The target is a flavoprotein domain-containing protein from the PVC group: MPDQPKIVVGVTGSIAAYKAPELVRLLQKQGWDPWVVMTACATQYVGVLPLRALTKHPVPAGTFADAPPDTYSHLELSAGAAAMVVAPCSAQTLARLAWGFADDMLSATALALEAPLLVAPAMNSRMWRHLAVQENVERLRRRGVRIIPPGSGELACGEQGPGRLADLRDIVRAVQDAMAGT

The starting design is a 64-residue minibinder: GLEDLSEEEVRRMTFENSADKLRFAIRRAEALGHENDPRIIEILREALAEELEEMAAEEEAAGQ

Folding the sequences together gives this model.
Amino acid sequence: MPDQPKIVVGVTGSIAAYKAPELVRLLQKQGWDPWVVMTACATQYVGVLPLRALTKHPVPAGTFADAPPDTYSHLELSAGAAAMVVAPCSAQTLARLAWGFADDMLSATALALEAPLLVAPAMNSRMWRHLAVQENVERLRRRGVRIIPPGSGELACGEQGPGRLADLRDIVRAVQDAMAGT
Amino acid sequence: GLEDLSEEEVRRMTFENSADKLRFAIRRAEALGHENDPRIIEILREALAEELEEMAAEEEAAGQ
Repeated sequence: MPDQPKIVVGVTGSIAAYKAPELVRLLQKQGWDPWVVMTACATQYVGVLPLRALTKHPVPAGTFADAPPDTYSHLELSAGAAAMVVAPCSAQTLARLAWGFADDMLSATALALEAPLLVAPAMNSRMWRHLAVQENVERLRRRGVRIIPPGSGELACGEQGPGRLADLRDIVRAVQDAMAGT
Repeated sequence: GLEDLSEEEVRRMTFENSADKLRFAIRRAEALGHENDPRIIEILREALAEELEEMAAEEEAAGQ
């Protein structure tokens, strides 16, 4: 039997990061093998230990200088990945990805990736609508990065409009489509 | 107690197998209680149950 497809899951600093454990489980239930990488900011919203316990792999978090024991290099993380999905993807991470920065483990992994990259943005709706954010999104889109559009509705701040993390099942479907080339 | 361990101390811990890691994660989440999303404990318990089923199946196949 072939091995389960490797999916790199990037978790960034957003209140929606608490949804990452559920996303990991949904990916596992698809028969896929999630490998999680977190930004330093993401650890303020969801614990490393729950994600480390759910995956079969170490969970790098933060910068290269703060790499924990048994952490992978960005080359090891990207190697053999069938896809990488960044969910939630903060405005800061959109900017890093759009401009090819590799100054933390997540962004370096994405830059070394030879498979489809997907991002599911999550932020306040005013930030989502800001021209700087939209320019970064368009730059990624032109590069072939798949944007899983944020949902609409009431946000955690009480504001209405697009900016909430897409439904997790829509994220899983987008990853499946990317792996299939559709 | 478990709630007093720093994140750095937890990151350095090693576990013999995935089930022990899941058990520890559940116990720590329970100790942190009012600071955790209750859905995380449910998710971890489901994952532990599946892991135990997989271990039992592997043990049976290996020579039982």

The site is largely helical. The target's Pro21, Leu49, Pro50, Ala53 and Leu54 form a nonpolar surface, accompanied by Tyr18, acidic Glu22 and basic Arg25, Lys29, Arg52 and Lys56. The binder lays helix 2 against Leu49 and Ala53 and helix 3 across Pro21, Arg25 and Leu54, while helix 1 and the following loop reach Arg52. All structures and binding effects here are model predictions, not experimental findings.

## Trial 1: E46K

If E46K is applied to the binder, binding is predicted to go down. Glu46, on helix 3, forms salt bridges with the target's Arg25 and Lys29, whereas lysine finds no lasting partner. The binder's Glu50 picks up Lys29, but this apparently cannot make up for putting a positive charge beside basic residues.

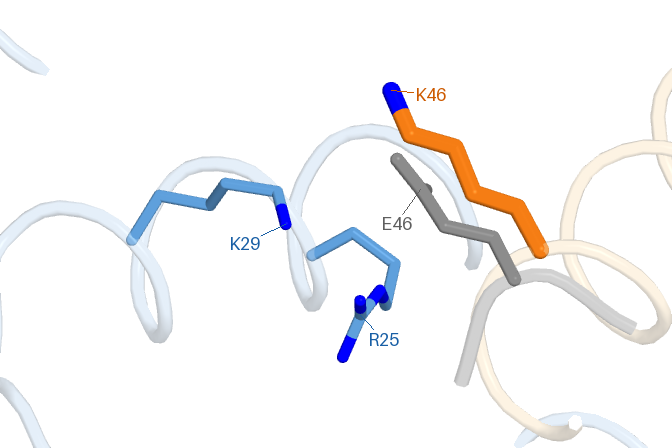
E46K beside the target's Arg25 and Lys29, with the old side chain gray, the new one orange and target residues blue. The close-ups each come from a single predicted structure, whose polar contacts are dashed; the discussion ignores those that don't recur across predictions.

## Trial 2: R11F, M13W, E50R

Under R11F, M13W and E50R, predicted affinity falls sharply, and the binder has no reliable placement. In the running best, Arg11 and Met13 make backbone hydrogen bonds to the target's Arg52, and Glu50 pairs with its Arg25. The charge reversal is a plausible culprit, though the bulky aromatics could also disturb the backbone's approach.

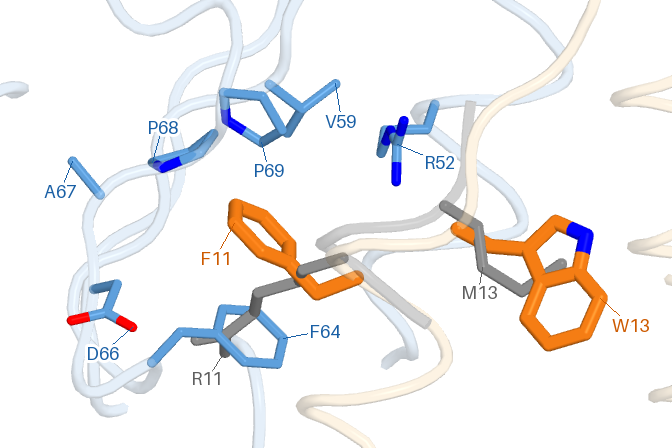
R11F and M13W near the target's Arg52, Phe64 and Asp66.

## Trial 3: L22Y, I40V, E46R

Within the binder, L22Y, I40V and E46R together greatly decrease predicted affinity. Tyr22 keeps the target's Ala53 and adds Leu54, while Val40 keeps Pro21 and Pro50 and adds Tyr18. But Arg46 loses the bridges to Arg25 and Lys29, the binder's Arg39 lets go of the target's Glu22, and its Ile43 and Ala47 leave Arg25. The lost charge pairs may outweigh the new packing.

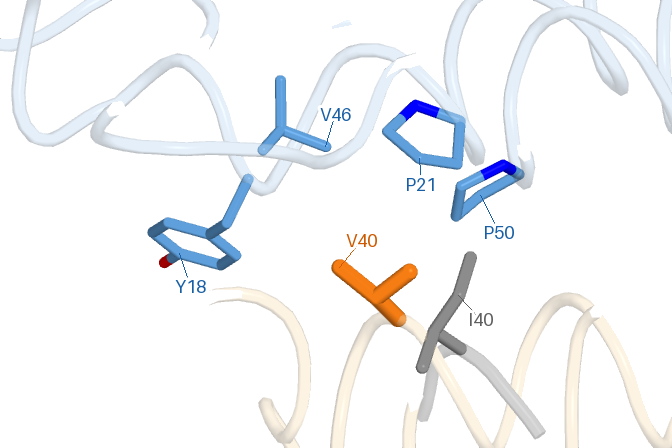
I40V among the target's Tyr18, Pro21, Val46 and Pro50.

## Trial 4: K21D, A47Q

If K21D and A47Q are applied, binding is expected to drop steeply, with no dependable docking. The binder's Lys21 had packed against the target's Arg52 and Ala53 and hydrogen-bonded to the Arg52 backbone, while Ala47 rested on Arg25. Aspartate is short and a poor helix former, and glutamine may crowd the interface; either could be responsible.

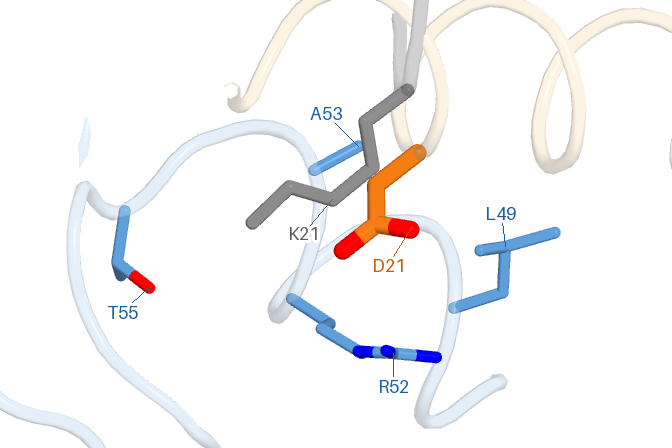
K21D laid onto the earlier pose, near the target's Leu49, Arg52 and Ala53.

## Trial 5: E16P, K21A

Under E16P and K21A, predicted affinity goes up, and this becomes the running best. Ala21 keeps only the contact with the target's Ala53, and loop position 16 has no persistent contact before or after. The binder's Arg11 gains Val48, while its Arg28 leaves Leu49. Removing a positive charge near the target's Arg52 may help, as may stiffening the loop with proline.

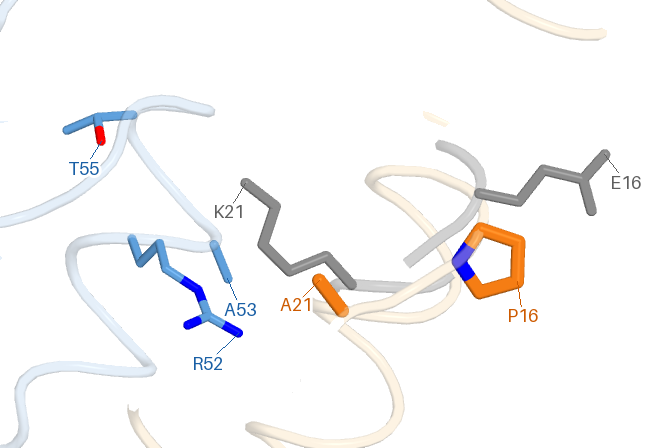
K21A and E16P, with the target's Arg52, Ala53 and Thr55.

## Trial 6: R39E, A47V

The R39E and A47V changes markedly decrease the binder's predicted affinity. Arg39 only grazes the target's Tyr18 and Glu22 in the running best, but glutamate here puts like charges together. Val47 adds Leu54 to its Arg25 contact, yet the binder's Ala21 loses Ala53 and its Glu46 loses Lys29. Repulsion, a shift caused by the branched valine, or both could explain this.

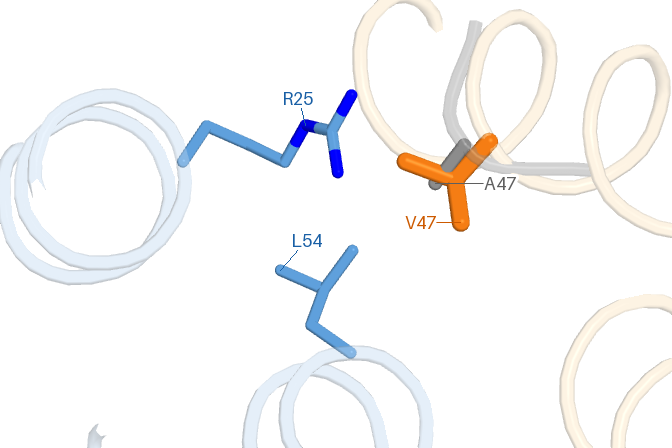
A47V against the target's Arg25 and Leu54.

## Trial 7: E51Q

If E51Q is applied, binding is predicted to stay about flat, and the running best is kept. The salt bridge from helix 3 to the target's Lys56 becomes a hydrogen bond, suggesting that a neutral polar partner is enough here.

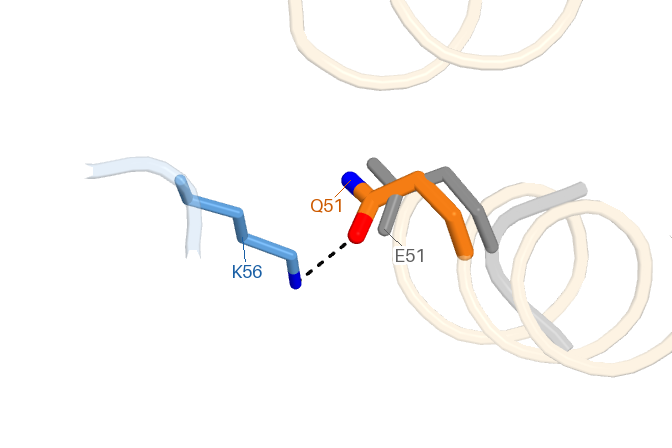
E51Q beside the target's Lys56.

## Trial 8: F15Y, L22A, L44Y

Under F15Y, L22A and L44Y, computed affinity drops heavily, and the binding mode becomes uncertain. The binder's Phe15 had covered the target's Leu49, its Leu22 Ala53, and its Leu44 Pro50 and Leu54. Shrinking one nonpolar side chain while adding bulk and hydroxyls at the others probably spoils the fit.

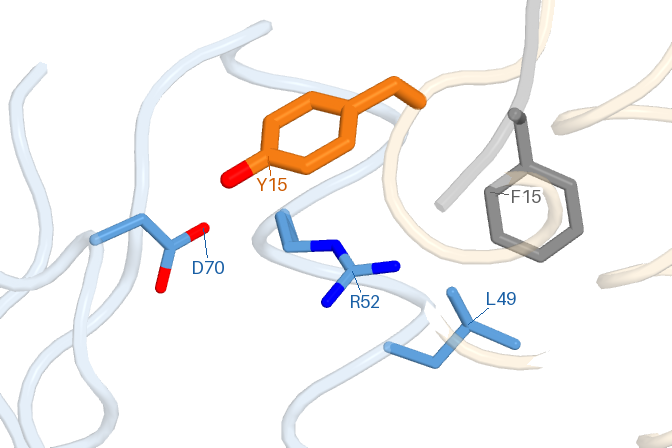
F15Y laid onto the earlier pose, with the target's Leu49, Arg52 and Asp70.

## Trial 9: E7L, R11L

Within helix 1, E7L and R11L decrease predicted affinity. Leu7 packs against the target's Val48, which Glu7 only brushed. Leu11 trades Val48 and the backbone hydrogen bond to Arg52 for Pro68. The binder's Val10 gains a backbone bond to Arg52 and its Arg28 regains Leu49, so the contacts do not clearly explain the decline.

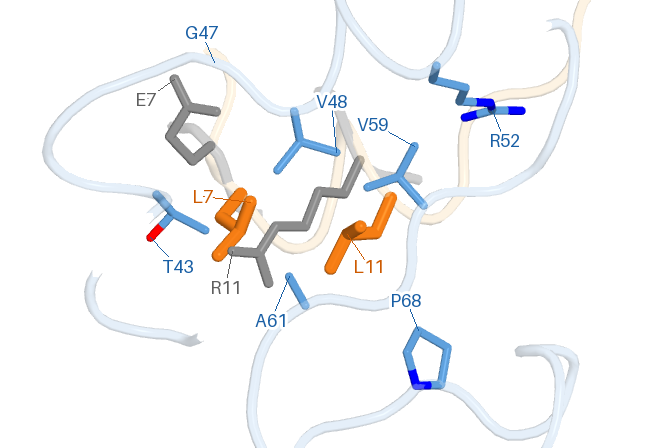
R11L and E7L near the target's Val48, Arg52 and Pro68.

## Trial 10: F15M, L44A

If F15M and L44A are applied, binding is expected to weaken greatly, and no convincing complex emerges. Methionine replaces the ring over the target's Leu49, and alanine likely cannot fill the space Leu44 occupies against Pro50 and Leu54. As in trial 8, both positions change, so their contributions stay entangled.

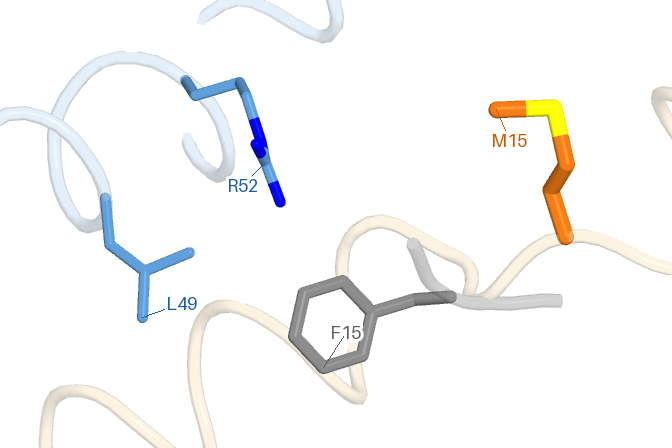
F15M laid onto the earlier pose, near the target's Leu49 and Arg52.

## Trial 11: F24H, I40Y, I43R

Under F24H, I40Y and I43R, predicted affinity plunges, and the binder cannot be placed with confidence. Its Phe24 had packed against the target's Leu49, Ile40 against Pro21 and Pro50, and Ile43 against Pro21, Glu22, Arg25 and Leu54. All these edits make nonpolar contacts more polar, and Arg43 would also bring positive charge toward Arg25.

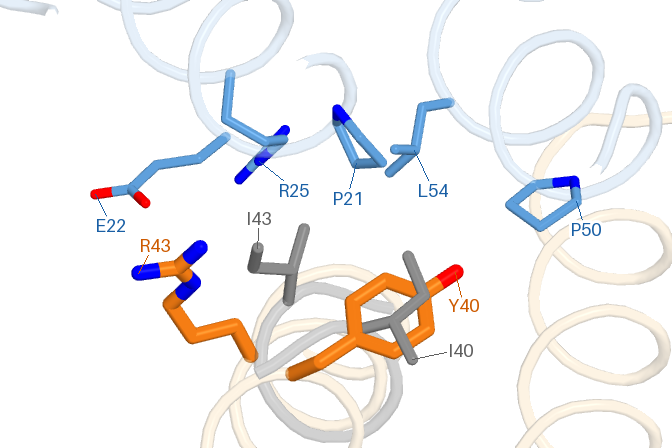
I43R and I40Y laid onto the earlier pose, with the target's Pro21, Glu22, Arg25, Pro50 and Leu54.

## Trial 12: A21S, F24L

Within helix 2, A21S and F24L lower predicted affinity. Ser21 still meets the target's Ala53, and Leu24 still meets Leu49. The binder's Glu7, Arg11 and Phe15 gain contacts with Val48, Asp66 and Arg52 respectively, but its Ile43 leaves Pro21 and its Ala47 leaves Arg25. Perhaps the binder rocks toward helix 1 at the expense of helix 3.

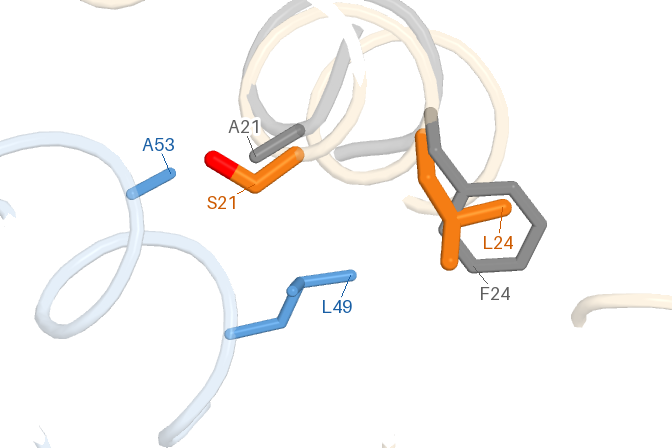
A21S and F24L against the target's Leu49 and Ala53.

## Trial 13: A21E

If A21E is applied, binding is predicted to go up, giving a new running best. Glu21 keeps the target's Ala53, adds packing on Leu49 and forms a salt bridge with Arg52, although the binder's Ala47 slips off Arg25. This lone edit suggests that the position suits an acid with some reach. The aspartate of trial 4 is shorter, but it also came with A47Q, so the comparison is imperfect.

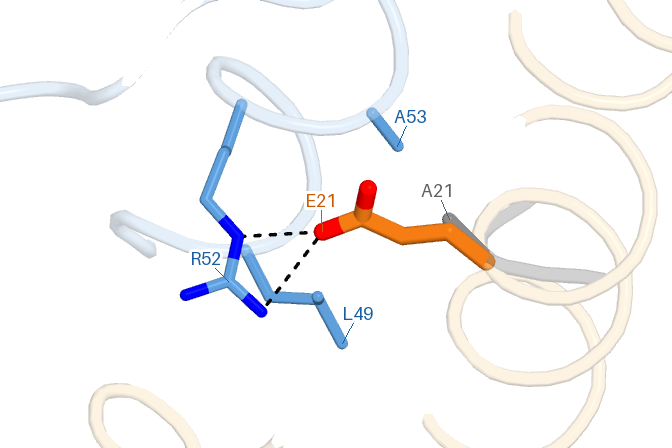
A21E with the target's Leu49, Arg52 and Ala53.

## Trial 14: L22K, A47L

Under L22K and A47L, modelled affinity goes down substantially. Lys22 keeps the target's Ala53 and hydrogen-bonds to its backbone, but sits near the like charge of Lys56. Leu47, like the alanine, only skims Arg25 and Leu54. The binder's Leu44 gains Ala53, while its Asp37 loses Tyr18 and its Ile43 loses Glu22 and Leu54. Repulsion or added bulk may be unseating helix 3.

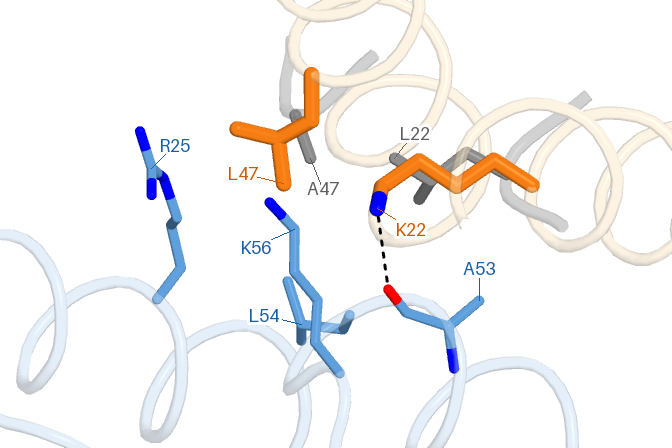
L22K and A47L near the target's Arg25, Ala53, Leu54 and Lys56.

## Trial 15: L22S, E50H

The L22S and E50H changes strongly reduce the binder's predicted affinity. Ser22 hardly reaches the target's Ala53, and His50 gives up the Arg25 salt bridge with nothing stable in return. The binder's Ala47 regains Arg25, but its Glu54 loses a bridge to Lys56. Both packing and charge pairing seem to suffer.

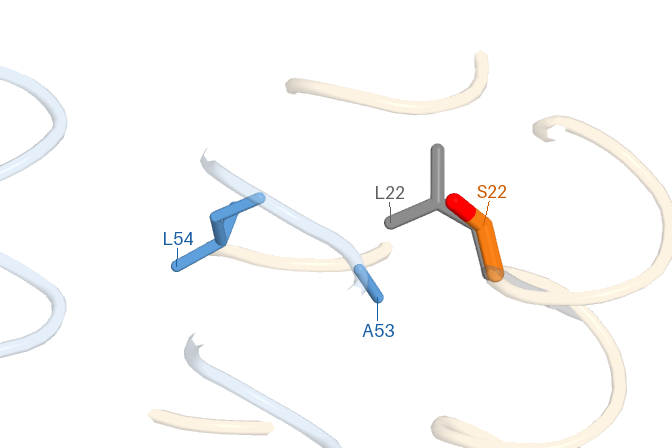
L22S beside the target's Ala53 and Leu54.

## Trial 16: A25Y, D37W, E50W

If A25Y, D37W and E50W are applied, binding is expected to fall a long way, leaving no trustworthy pose. The binder's Ala25 had sat against the target's Leu49, Asp37 against Tyr18, and Glu50 in its bridge with Arg25. Large rings may not fit, particularly in place of alanine, and the bridging acid is gone again.

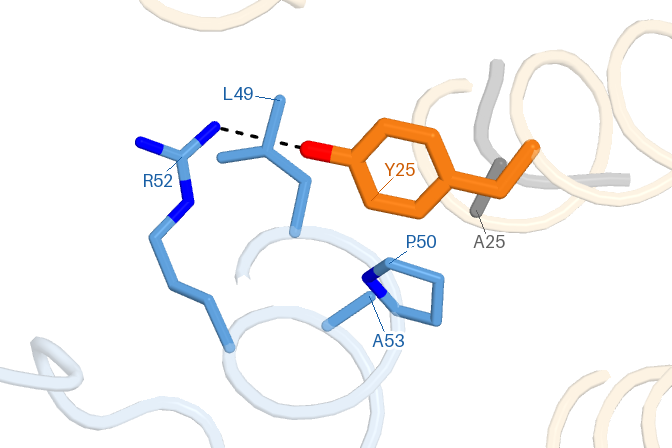
A25Y laid onto the earlier pose, with the target's Leu49, Pro50, Arg52 and Ala53.

## Trial 17: A29L, N36H, E51T

Under A29L, N36H and E51T, predicted affinity rises, and the edits are carried forward. Leu29 lightly touches the target's Pro50, where alanine had no steady contact. His36 packs against Tyr18, which asparagine only grazed, and Thr51 swaps the Lys56 salt bridge for a hydrogen bond. The binder's Ala47 regains Arg25, while its Asp37 leaves Tyr18 and its Ile40 leaves Pro50. The ring contact is an appealing explanation, but it is not tested alone.

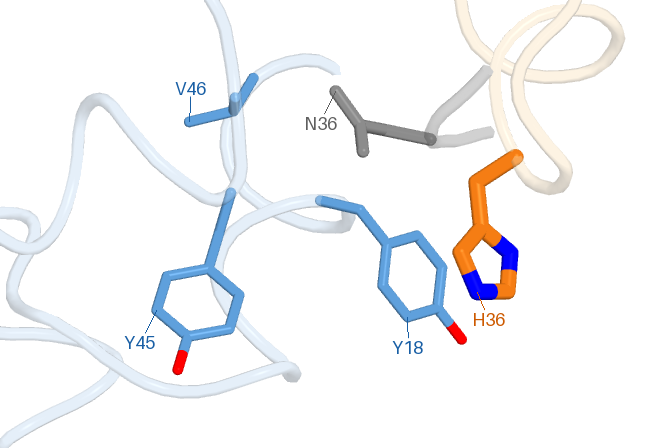
N36H near the target's Tyr18, Tyr45 and Val46.

## What this target wants

The best design overall comes from trial 17: GLEDLSEEEVRRMTFPNSADELRFAIRRLEALGHEHDPRIIEILREALAETLEEMAAEEEAAGQ

It differs from the start by E16P, K21E, A29L, N36H and E51T, and is predicted to bind far better, with a confidently modelled interface.

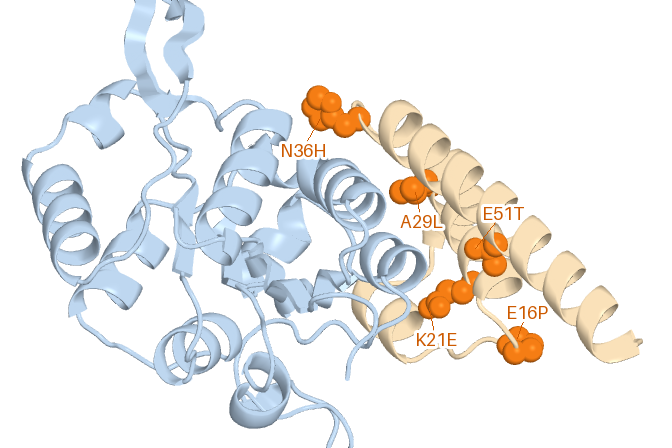
The final complex, with the target pale blue, the binder pale orange and side chains that differ from the start as orange spheres.

The predictions favor a close-fitting nonpolar center. The binder's Phe24 and Ala25 cover the target's Leu49, Leu22 meets Ala53, and Ile40, Ile43 and Leu44 cover Pro21, Pro50 and Leu54. Alanine stays at binder position 47, where every larger replacement belongs to a much weaker predicted binder. Most of these positions change only in combination, so their individual preferences remain inferences.

Around that center, the predictions favor complementary charge. The clearest cases are the binder's Glu21 against the target's Arg52 and its Glu46 against Arg25 and Lys29, both tested by single edits. Its Glu50 and Glu54 also pair with Arg25 and Lys56, and its Arg39 with the target's Glu22. A neutral hydrogen-bonding side chain appears sufficient at binder position 51. The best design also keeps backbone bonds from Arg11 and Met13 to the target's Arg52, and rests His36 on Tyr18.

The predictions argue against putting like charges together, stripping the acids that face the target's Arg25, and making the central side chains much larger, smaller or more polar, even when doing so adds a local contact.